# Side-chain swaps in a nanobody against a Fusarium stress-response A/B barrel domain-containing protein

Target sequence: MANRIHRITMFKMPSKDDQAVLLEQYNKLSANQQKDGKPYILSMVVGAADEDARSQGYHFVSKTEFASMEDMKYYDDECKAHNDLKTAVKTLGVQGVLTIYFKPQAIGGVDNA

Starting nanobody, numbered sequentially along the chain: QVQLVESGGGSVQAGGSLRLSCAASGNTPILAVMGWFRQGPGKEREGVASIHVETDATYYTDSVKGRFTISQDNAKNTIYLQMNSLKPEDTAMYFCAGQRYAWSPSFPASDVDYWGRGTQVTVSS

Folding the sequences together gives this model.
Amino acid sequence: MANRIHRITMFKMPSKDDQAVLLEQYNKLSANQQKDGKPYILSMVVGAADEDARSQGYHFVSKTEFASMEDMKYYDDECKAHNDLKTAVKTLGVQGVLTIYFKPQAIGGVDNA
Amino acid sequence: QVQLVESGGGSVQAGGSLRLSCAASGNTPILAVMGWFRQGPGKEREGVASIHVETDATYYTDSVKGRFTISQDNAKNTIYLQMNSLKPEDTAMYFCAGQRYAWSPSFPASDVDYWGRGTQVTVSS
């Protein structure tokens, strides 16, 4: 695994209909994302949160991985496919958006030691 | 509808200072980020500085770092831009801008939901 930037974005959005619309927007993002005509998002996993009291009102999550800070900055500032998703979000009942990113400092799990 | 009203623009000699203000008025929504764009003659509008309303975290474009300071007064729904050591290249129309959500650590125009009408800053050499 290269030194990727891992990014998590979580949404407070209680409407399940809106969550389904957002999921479709992420499917479009996955299909259309490109930088200089090439796909650049190395991994994207998206889903609605299962019910849990510890979720603190977050209902939906995406996890993306980028090769570099430059690619993540492009995703934030210039990516047309991501801008289309942001535009669609303006029509949904989103009460908050939280984003964090990191480089892995520890990697584990039984699948590949 | 949110209205953003700028004030404090004007003319100043190079090396001088100006302080811009932007008051947000009207009915909700709550803005997550407020800040300033500028547009010089024949140029595209560029982000200058922003502040996250809840955390006071700030962003500055490289050309203004160390010279400009953004701040806020949440009780008045107002942000300020203190502009020191002004240069002729800072001459531009300055626009207050607001974003409903914090999508980016920078301040791209595509994320802006509300624009002010702008206030002119002219820096003569």
């Amino acid at each position: 695994m290269a030194n990727r930037i891992h990014r998590i974005t979580m949404f407070k959005m209680p409407s399940k209909d809106d969550q389904a619309v957002l999921l479709e927007q992420y499917n479009k993002l996955s299909a259309n994302q490109q930088k200089d005509g090439k796909p650049y998002i190395l991994s994207m996993v998206v889903g609605a949160a299962d019910e849990d009291a510890r979720s603190q009102g977050y209902h939906f999550v995406s996890k993306t991985e980028f090769a570099s800070m430059e690619d993540m900055k492009y995703y934030d500032d210039e990516c047309k496919a991501h801008n289309d998703l942001k535009t669609a979000v303006k029509t949904l009942g989103v009460q908050g958006v939280l984003t964090i990113y990191f480089k892995p400092q520890a990697i584990g799990g039984v699948d590949n030691a | 509808q949110v209205q953003l009203v700028e004030s404090g623009g004007g003319s100043v000699q190079a090396g001088g200072s100006l302080r811009l203000s932007c008051a947000a008025s009207g009915n909700t929504p709550i803005l997550a980020v407020m800040g300033w764009f500028r547009q010089g003659p024949g140029k595209e509008r560029e982000g200058v500085a922003s502040i996250h309303v809840e955390t006071d975290a700030t962003y500055y474009t490289d050309s203004v770092k160390g010279r400009f300071t953004i701040s806020q007064d949440n009780a008045k729904n107002t942000i300020y831009l203190q502009m020191n050591s002004l240069k002729p290249e800072d001459t531009a129309m300055y626009f207050c801008a607001g974003q409903r959500y914090a999508w980016s650590p920078s301040f791209p125009a595509s994320d802006v939901d509300y624009w002010g009408r702008g206030t002119q800053v002219t820096v003569s050499s």

All structures and binding outcomes here came from computation, and none was measured.

## Mutant 1: P29G and A109P

With P29G in CDR1 and A109P in CDR3, computed binding went down from the starting design, which remained the template. Neither original residue had steadily touched the target, and the mutant could not be placed reliably. Contacts did not explain the loss, though moving prolines may have altered loop shape.

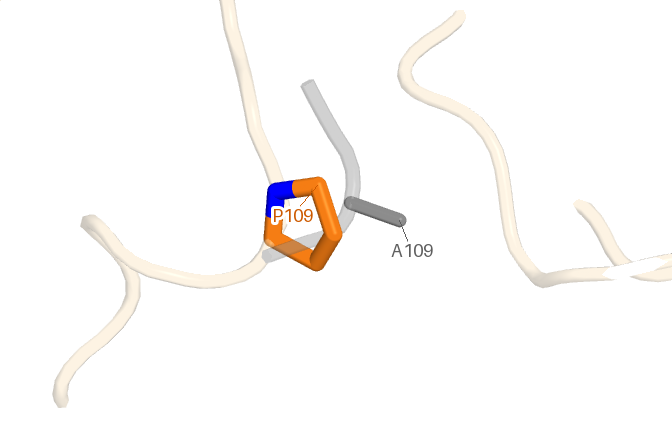
A109P, with no target residue near enough to draw; close-ups show old side chains in gray, new ones in orange and target residues in blue. Here and below, any dashes link polar atoms that lie close in one sampled model; the text counts only contacts that most of the models share.

## Mutant 2: S106E

The CDR3 swap S106E lowered computed binding. Ser106 had hydrogen-bonded to Asp77 in a target helix. The mutant's pose was uncertain, but glutamate probably suited this spot poorly, offering a negative charge and no hydrogen-bond donor to an acidic partner.

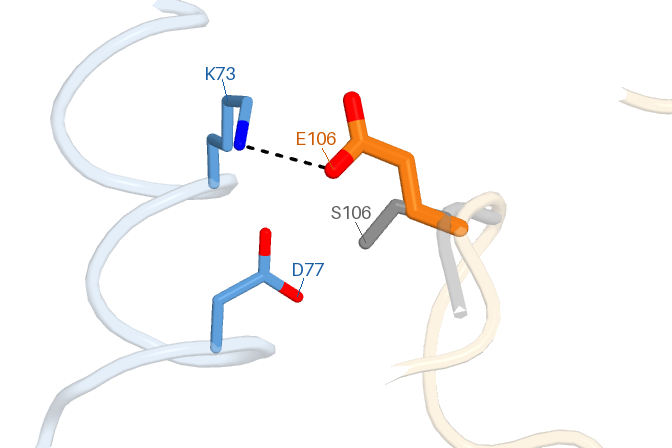
S106E with target Lys73 and Asp77.

## Mutant 3: Y101D and P105V

Computed binding fell when CDR3 received Y101D and P105V. Tyr101 had rested against target Val94 and Val97 and hydrogen-bonded to the Val94 backbone, while Pro105 had lain against target Asp76. No dependable pose emerged. A short, charged aspartate seemed a poor match for two valines, although either swap could have contributed.

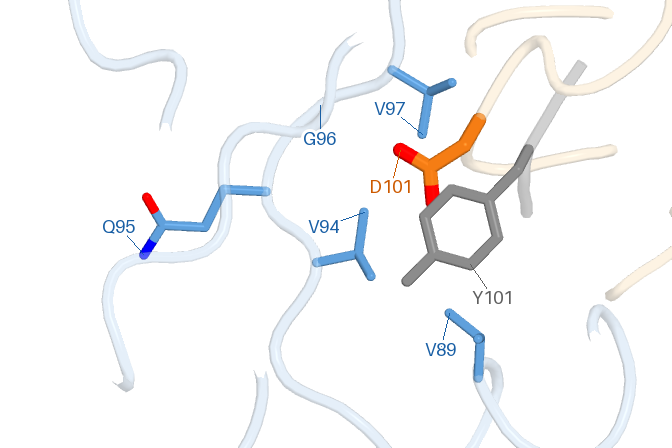
Y101D with target Val89, Val94 and Val97.

## Mutant 4: D111Y and D113F

Together, D111Y and D113F in CDR3 sent computed binding sharply down. Asp111 had packed against target Lys86 and formed a salt bridge with it, and Asp113 had paired with target Lys90. The mutant's placement was unresolved, but neutral rings cannot form salt bridges, so losing both charges was a plausible cause.

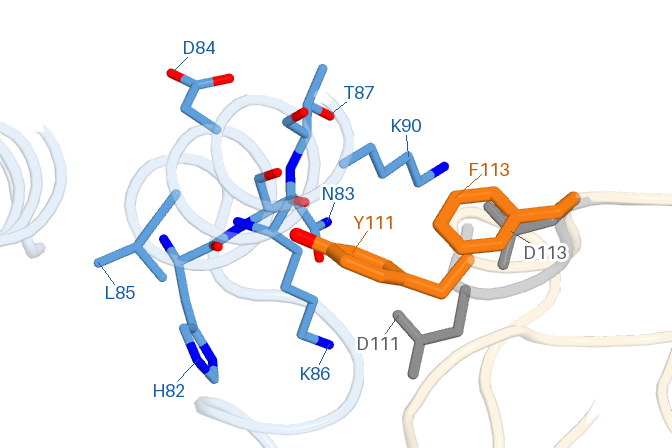
D111Y and D113F overlaid on the template's pose, with target Asn83, Lys86, Thr87 and Lys90.

## Mutant 5: W103Q and S104I

The CDR3 pair W103Q and S104I caused a large drop in computed binding. Trp103 had nestled against target Phe11, Lys86, Val89 and Val97. Ser104 had touched target Asp76 and hydrogen-bonded to Asp77. Losing the broad nonpolar ring, the hydroxyl or both could have been responsible, and no trustworthy pose was available to distinguish them.

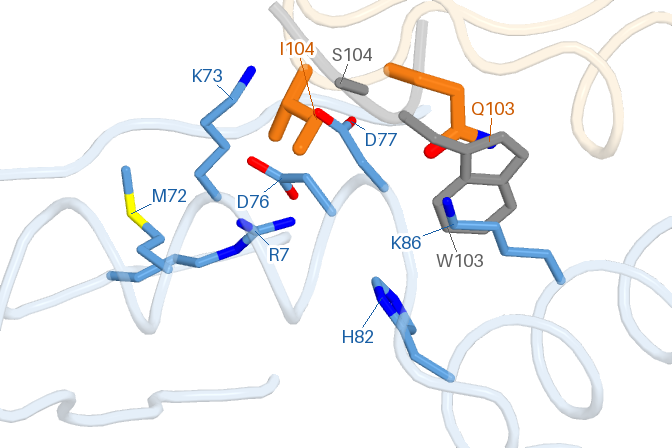
W103Q and S104I overlaid on the template's pose, with target Asp76, Asp77, His82 and Lys86.

## Mutant 6: P108Y

Computed binding went down with P108Y in CDR3. Pro108 had sat against target Asp77, and the mutant had no well-defined position on the target. The large aromatic ring may have fitted badly in place of compact proline.

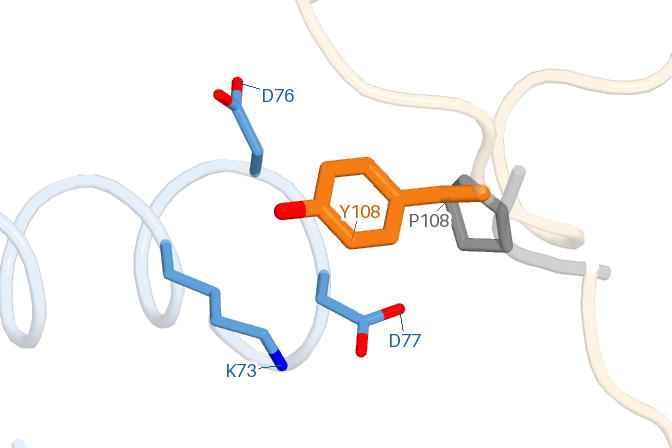
P108Y with target Lys73, Asp76 and Asp77.

## Mutant 7: P105E

P105E in CDR3 raised computed binding, and this mutant became the template. Pro105 had packed against target Asp76, whereas Glu105 hydrogen-bonded to the target's Tyr101, a different residue from the nanobody's Tyr101. The longer side chain apparently helped by reaching a polar partner that proline could not use.

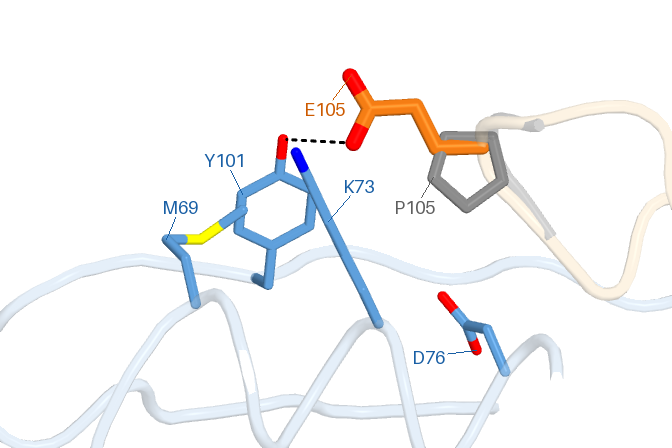
P105E with target Lys73, Asp76 and Tyr101.

## Mutant 8: Y101L and S104K

Against the new template, Y101L and S104K brought computed binding far down. They removed the tyrosine that bonded to the target's Val94 backbone and the serine that bonded to target Asp77. Leucine kept nonpolar character and lysine offered a complementary charge, yet no convincing pose resulted. Shape may have mattered more than general chemical compatibility.

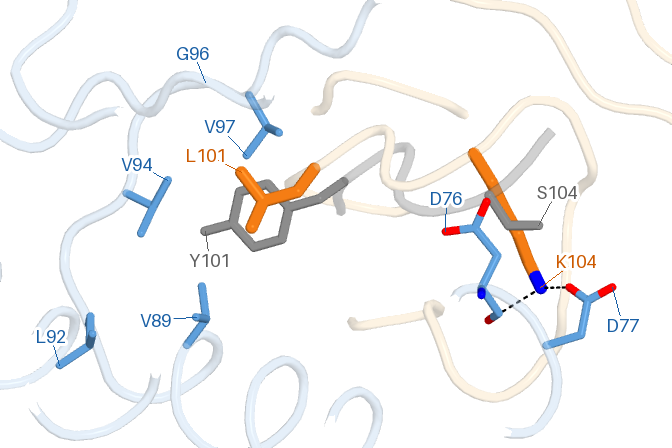
Y101L and S104K with target Asp76, Asp77, Val94 and Val97.

## Mutant 9: S104T

Computed binding dropped steeply with S104T alone. Ser104 had fitted against target Asp76 while bonding to Asp77, and threonine retained a hydroxyl while adding just a methyl group. The pose was uncertain, but so large a penalty suggested there was little spare room at this position.

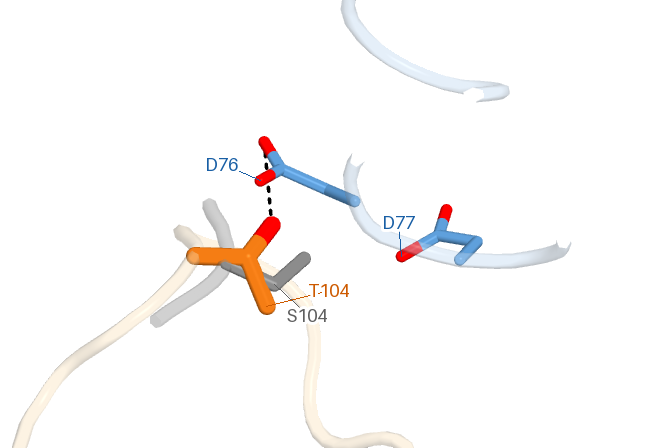
S104T with target Asp76 and Asp77.

## Mutant 10: Y101H

Y101H took computed binding down. His101 still lay against target Val94 and Val97 but lacked tyrosine's hydrogen bond to the Val94 backbone. Elsewhere, the backbone of nanobody Val112 gained a hydrogen bond to target Lys90. That evidently did not offset a smaller ring without tyrosine's far-reaching hydroxyl.

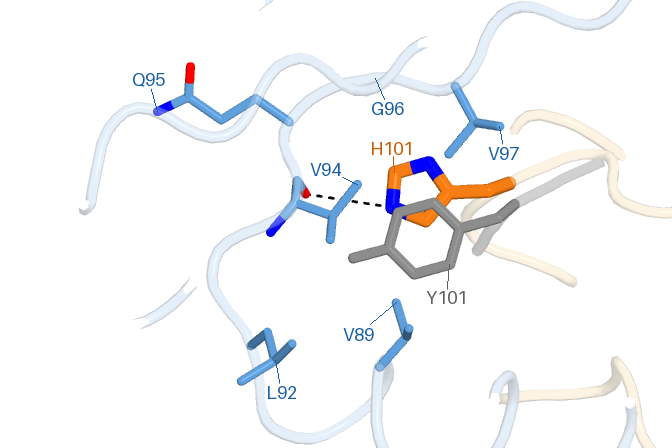
Y101H with target Val89, Val94 and Val97.

## Mutant 11: S106L

After S106L, computed binding went down heavily. Serine's hydrogen bond to target Asp77 was impossible for leucine, and the mutant could not be positioned with confidence. Like glutamate earlier, leucine had nothing to donate to that carboxylate, which suggested a need for a complementary polar group.

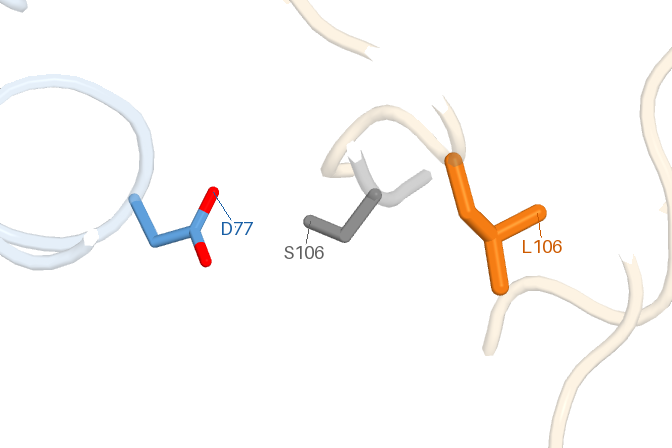
S106L with target Asp77.

## Mutant 12: Y101G

A large fall in computed binding followed Y101G. Glycine removed the whole side chain that had covered target Val94 and Val97 and bonded to the Val94 backbone. No reliable pose remained. The fall exceeded that with histidine, consistent with the ring's packing mattering in its own right.

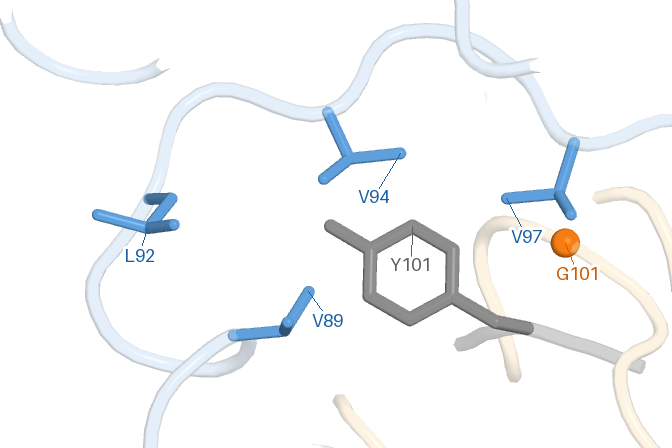
Y101G with target Val89, Val94 and Val97.

## Mutant 13: S104R and P108Y

Combining S104R with P108Y drove computed binding far down. In the template, Ser104 had engaged target Asp76 and Asp77, while Pro108 only grazed Asp77. The mutant's pose was unclear and the swaps could not be separated, but arginine plausibly crowded a site that had not tolerated even threonine.

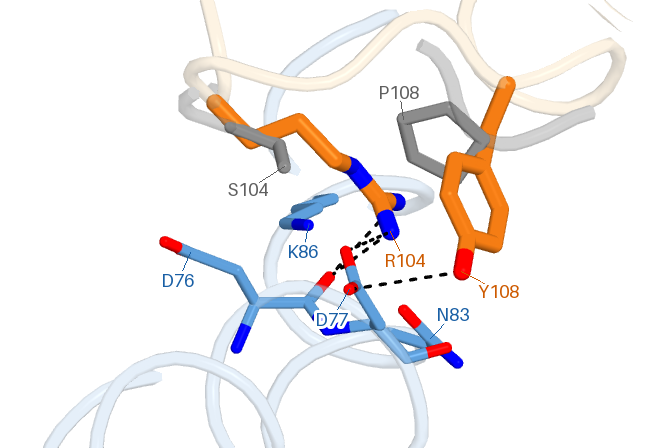
S104R and P108Y with target Asp76, Asp77, Asn83 and Lys86.

## Mutant 14: P108H

With P108H, computed binding declined. Histidine brushed target Asp77 as lightly as proline had. Meanwhile, nanobody Trp103 lost its packing against target Phe11, and nanobody Asp111 lost its packing against target Lys86. The swap seemed to disturb other parts of the loop without adding a useful contact.

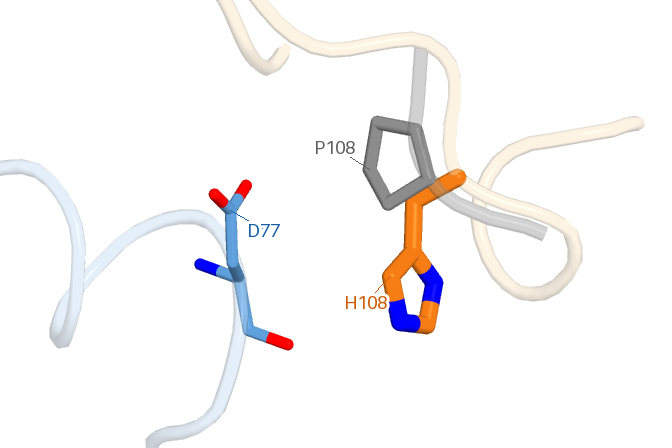
P108H with target Asp77.

## Mutant 15: Y101F and D111W

Computed binding moved down with Y101F and D111W. Phe101 spread across target residues Val94 through Val97 but lacked the hydrogen bond to the Val94 backbone. Trp111 lay against target Asn83, Lys86, Thr87 and Lys90, giving up the Lys86 salt bridge.

Elsewhere in the nanobody, Trp103 gained packing against target Val97 and the Ser110 backbone bonded to target Lys90, while Arg100 lost its bond to the Lys90 backbone. Broader packing apparently failed to repay the lost polar interactions, though neither swap was tested alone.

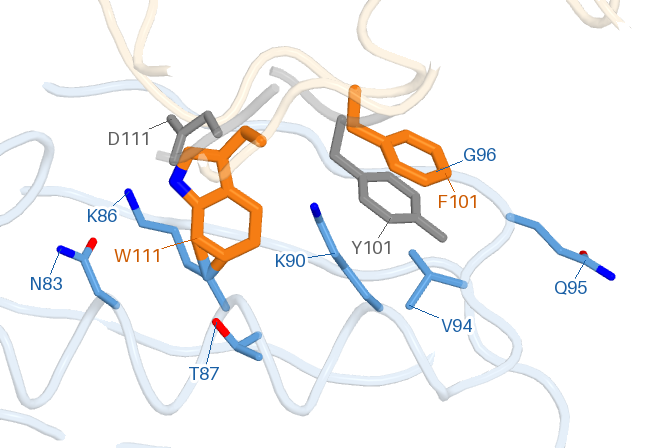
Y101F and D111W with target Asn83, Lys86, Lys90 and Val94.

## Mutant 16: S110H

Computed binding went up with S110H in CDR3, and the swap joined P105E in the template. Ser110 had only skimmed target Asn83 and Lys90. His110 packed against target Asn83 and Lys86, hydrogen-bonded to Thr87, and bonded through its backbone to Lys90. A ring able to both pack and hydrogen-bond seemed well suited to this polar helix face.

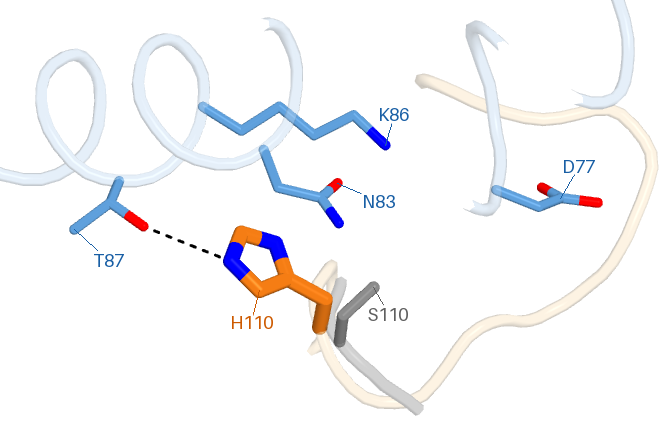
S110H with target Asn83, Lys86 and Thr87.

## Mutant 17: L31V

L31V in CDR1 left computed binding essentially level, and the template was retained. Neither leucine nor valine made a lasting contact with the target, so trimming this side chain presumably changed little at the interface.

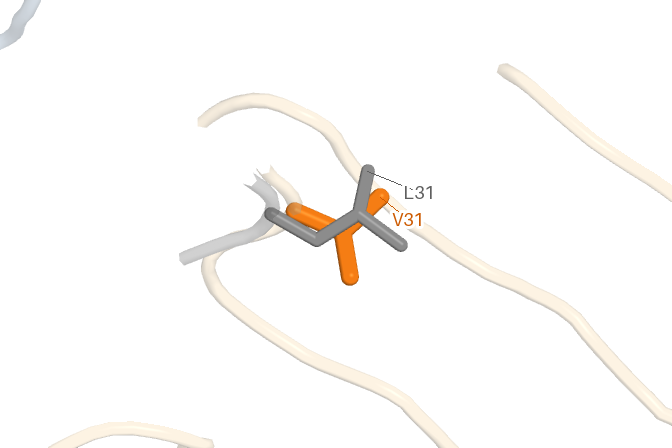
L31V, with no target residue near enough to draw.

## Mutant 18: S106K and P108L

S106K and P108L together pushed computed binding up, and both entered the template. Lys106 replaced serine's hydrogen bond to target Asp77 with a salt bridge. Leu108 packed against the same aspartate, which proline had scarcely reached, while nanobody Trp103 lost contact with target Leu85. Charge pairing and closer packing were both plausible benefits, but neither swap could be credited alone.

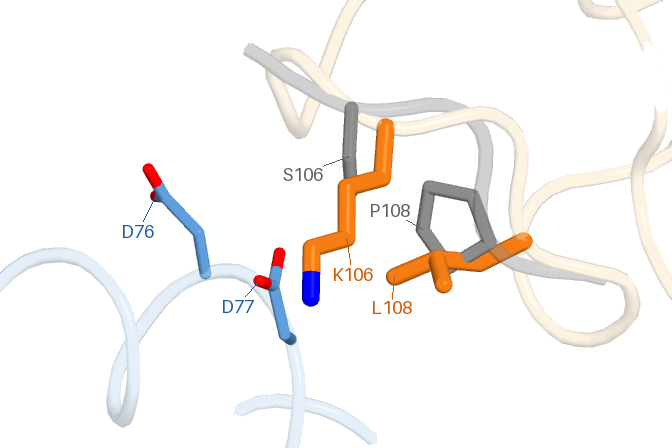
S106K and P108L with target Asp76 and Asp77.

## What the predictions favored

The best design carried P105E, S106K, P108L and S110H, all in CDR3. Its computed binding was far above the start's, and its modelled interface was moderately confident.

Final nanobody: QVQLVESGGGSVQAGGSLRLSCAASGNTPILAVMGWFRQGPGKEREGVASIHVETDATYYTDSVKGRFTISQDNAKNTIYLQMNSLKPEDTAMYFCAGQRYAWSEKFLAHDVDYWGRGTQVTVSS

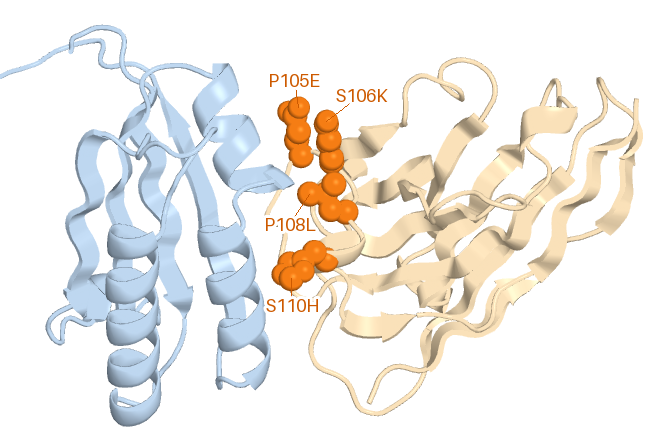
The whole final complex, with the target in pale blue, the nanobody in pale orange and side chains changed from the start as orange spheres.

On the target's nonpolar surface, the predictions favored keeping two aromatic nanobody residues. Tyr101 covered target Val89, Val94, Gly96 and Val97 and bonded to the Val94 backbone, and every mutant replacing it fared worse. Trp103 packed against target Phe11, Lys86 and Val89, though its replacement was tested only in a pair.

Around target Asp76 and Asp77, the favored nanobody residues were a small serine at 104 and, as a pair, lysine at 106 and leucine at 108. Glutamate suited position 105, forming a salt bridge with target Lys73 in the final model.

Along the helix from target Asn83 to Lys90, the predictions favored nanobody His110 for packing and hydrogen bonding, and Asp111 for its salt bridge to Lys86. The backbones of His110 and Val112 both bonded to target Lys90.

The predictions argued against enlarging Ser104, replacing Tyr101, putting glutamate or leucine at 106, or putting tyrosine or histidine at 108. Paired swaps also cautioned against trading the nanobody's lysine-facing aspartates for aromatic rings.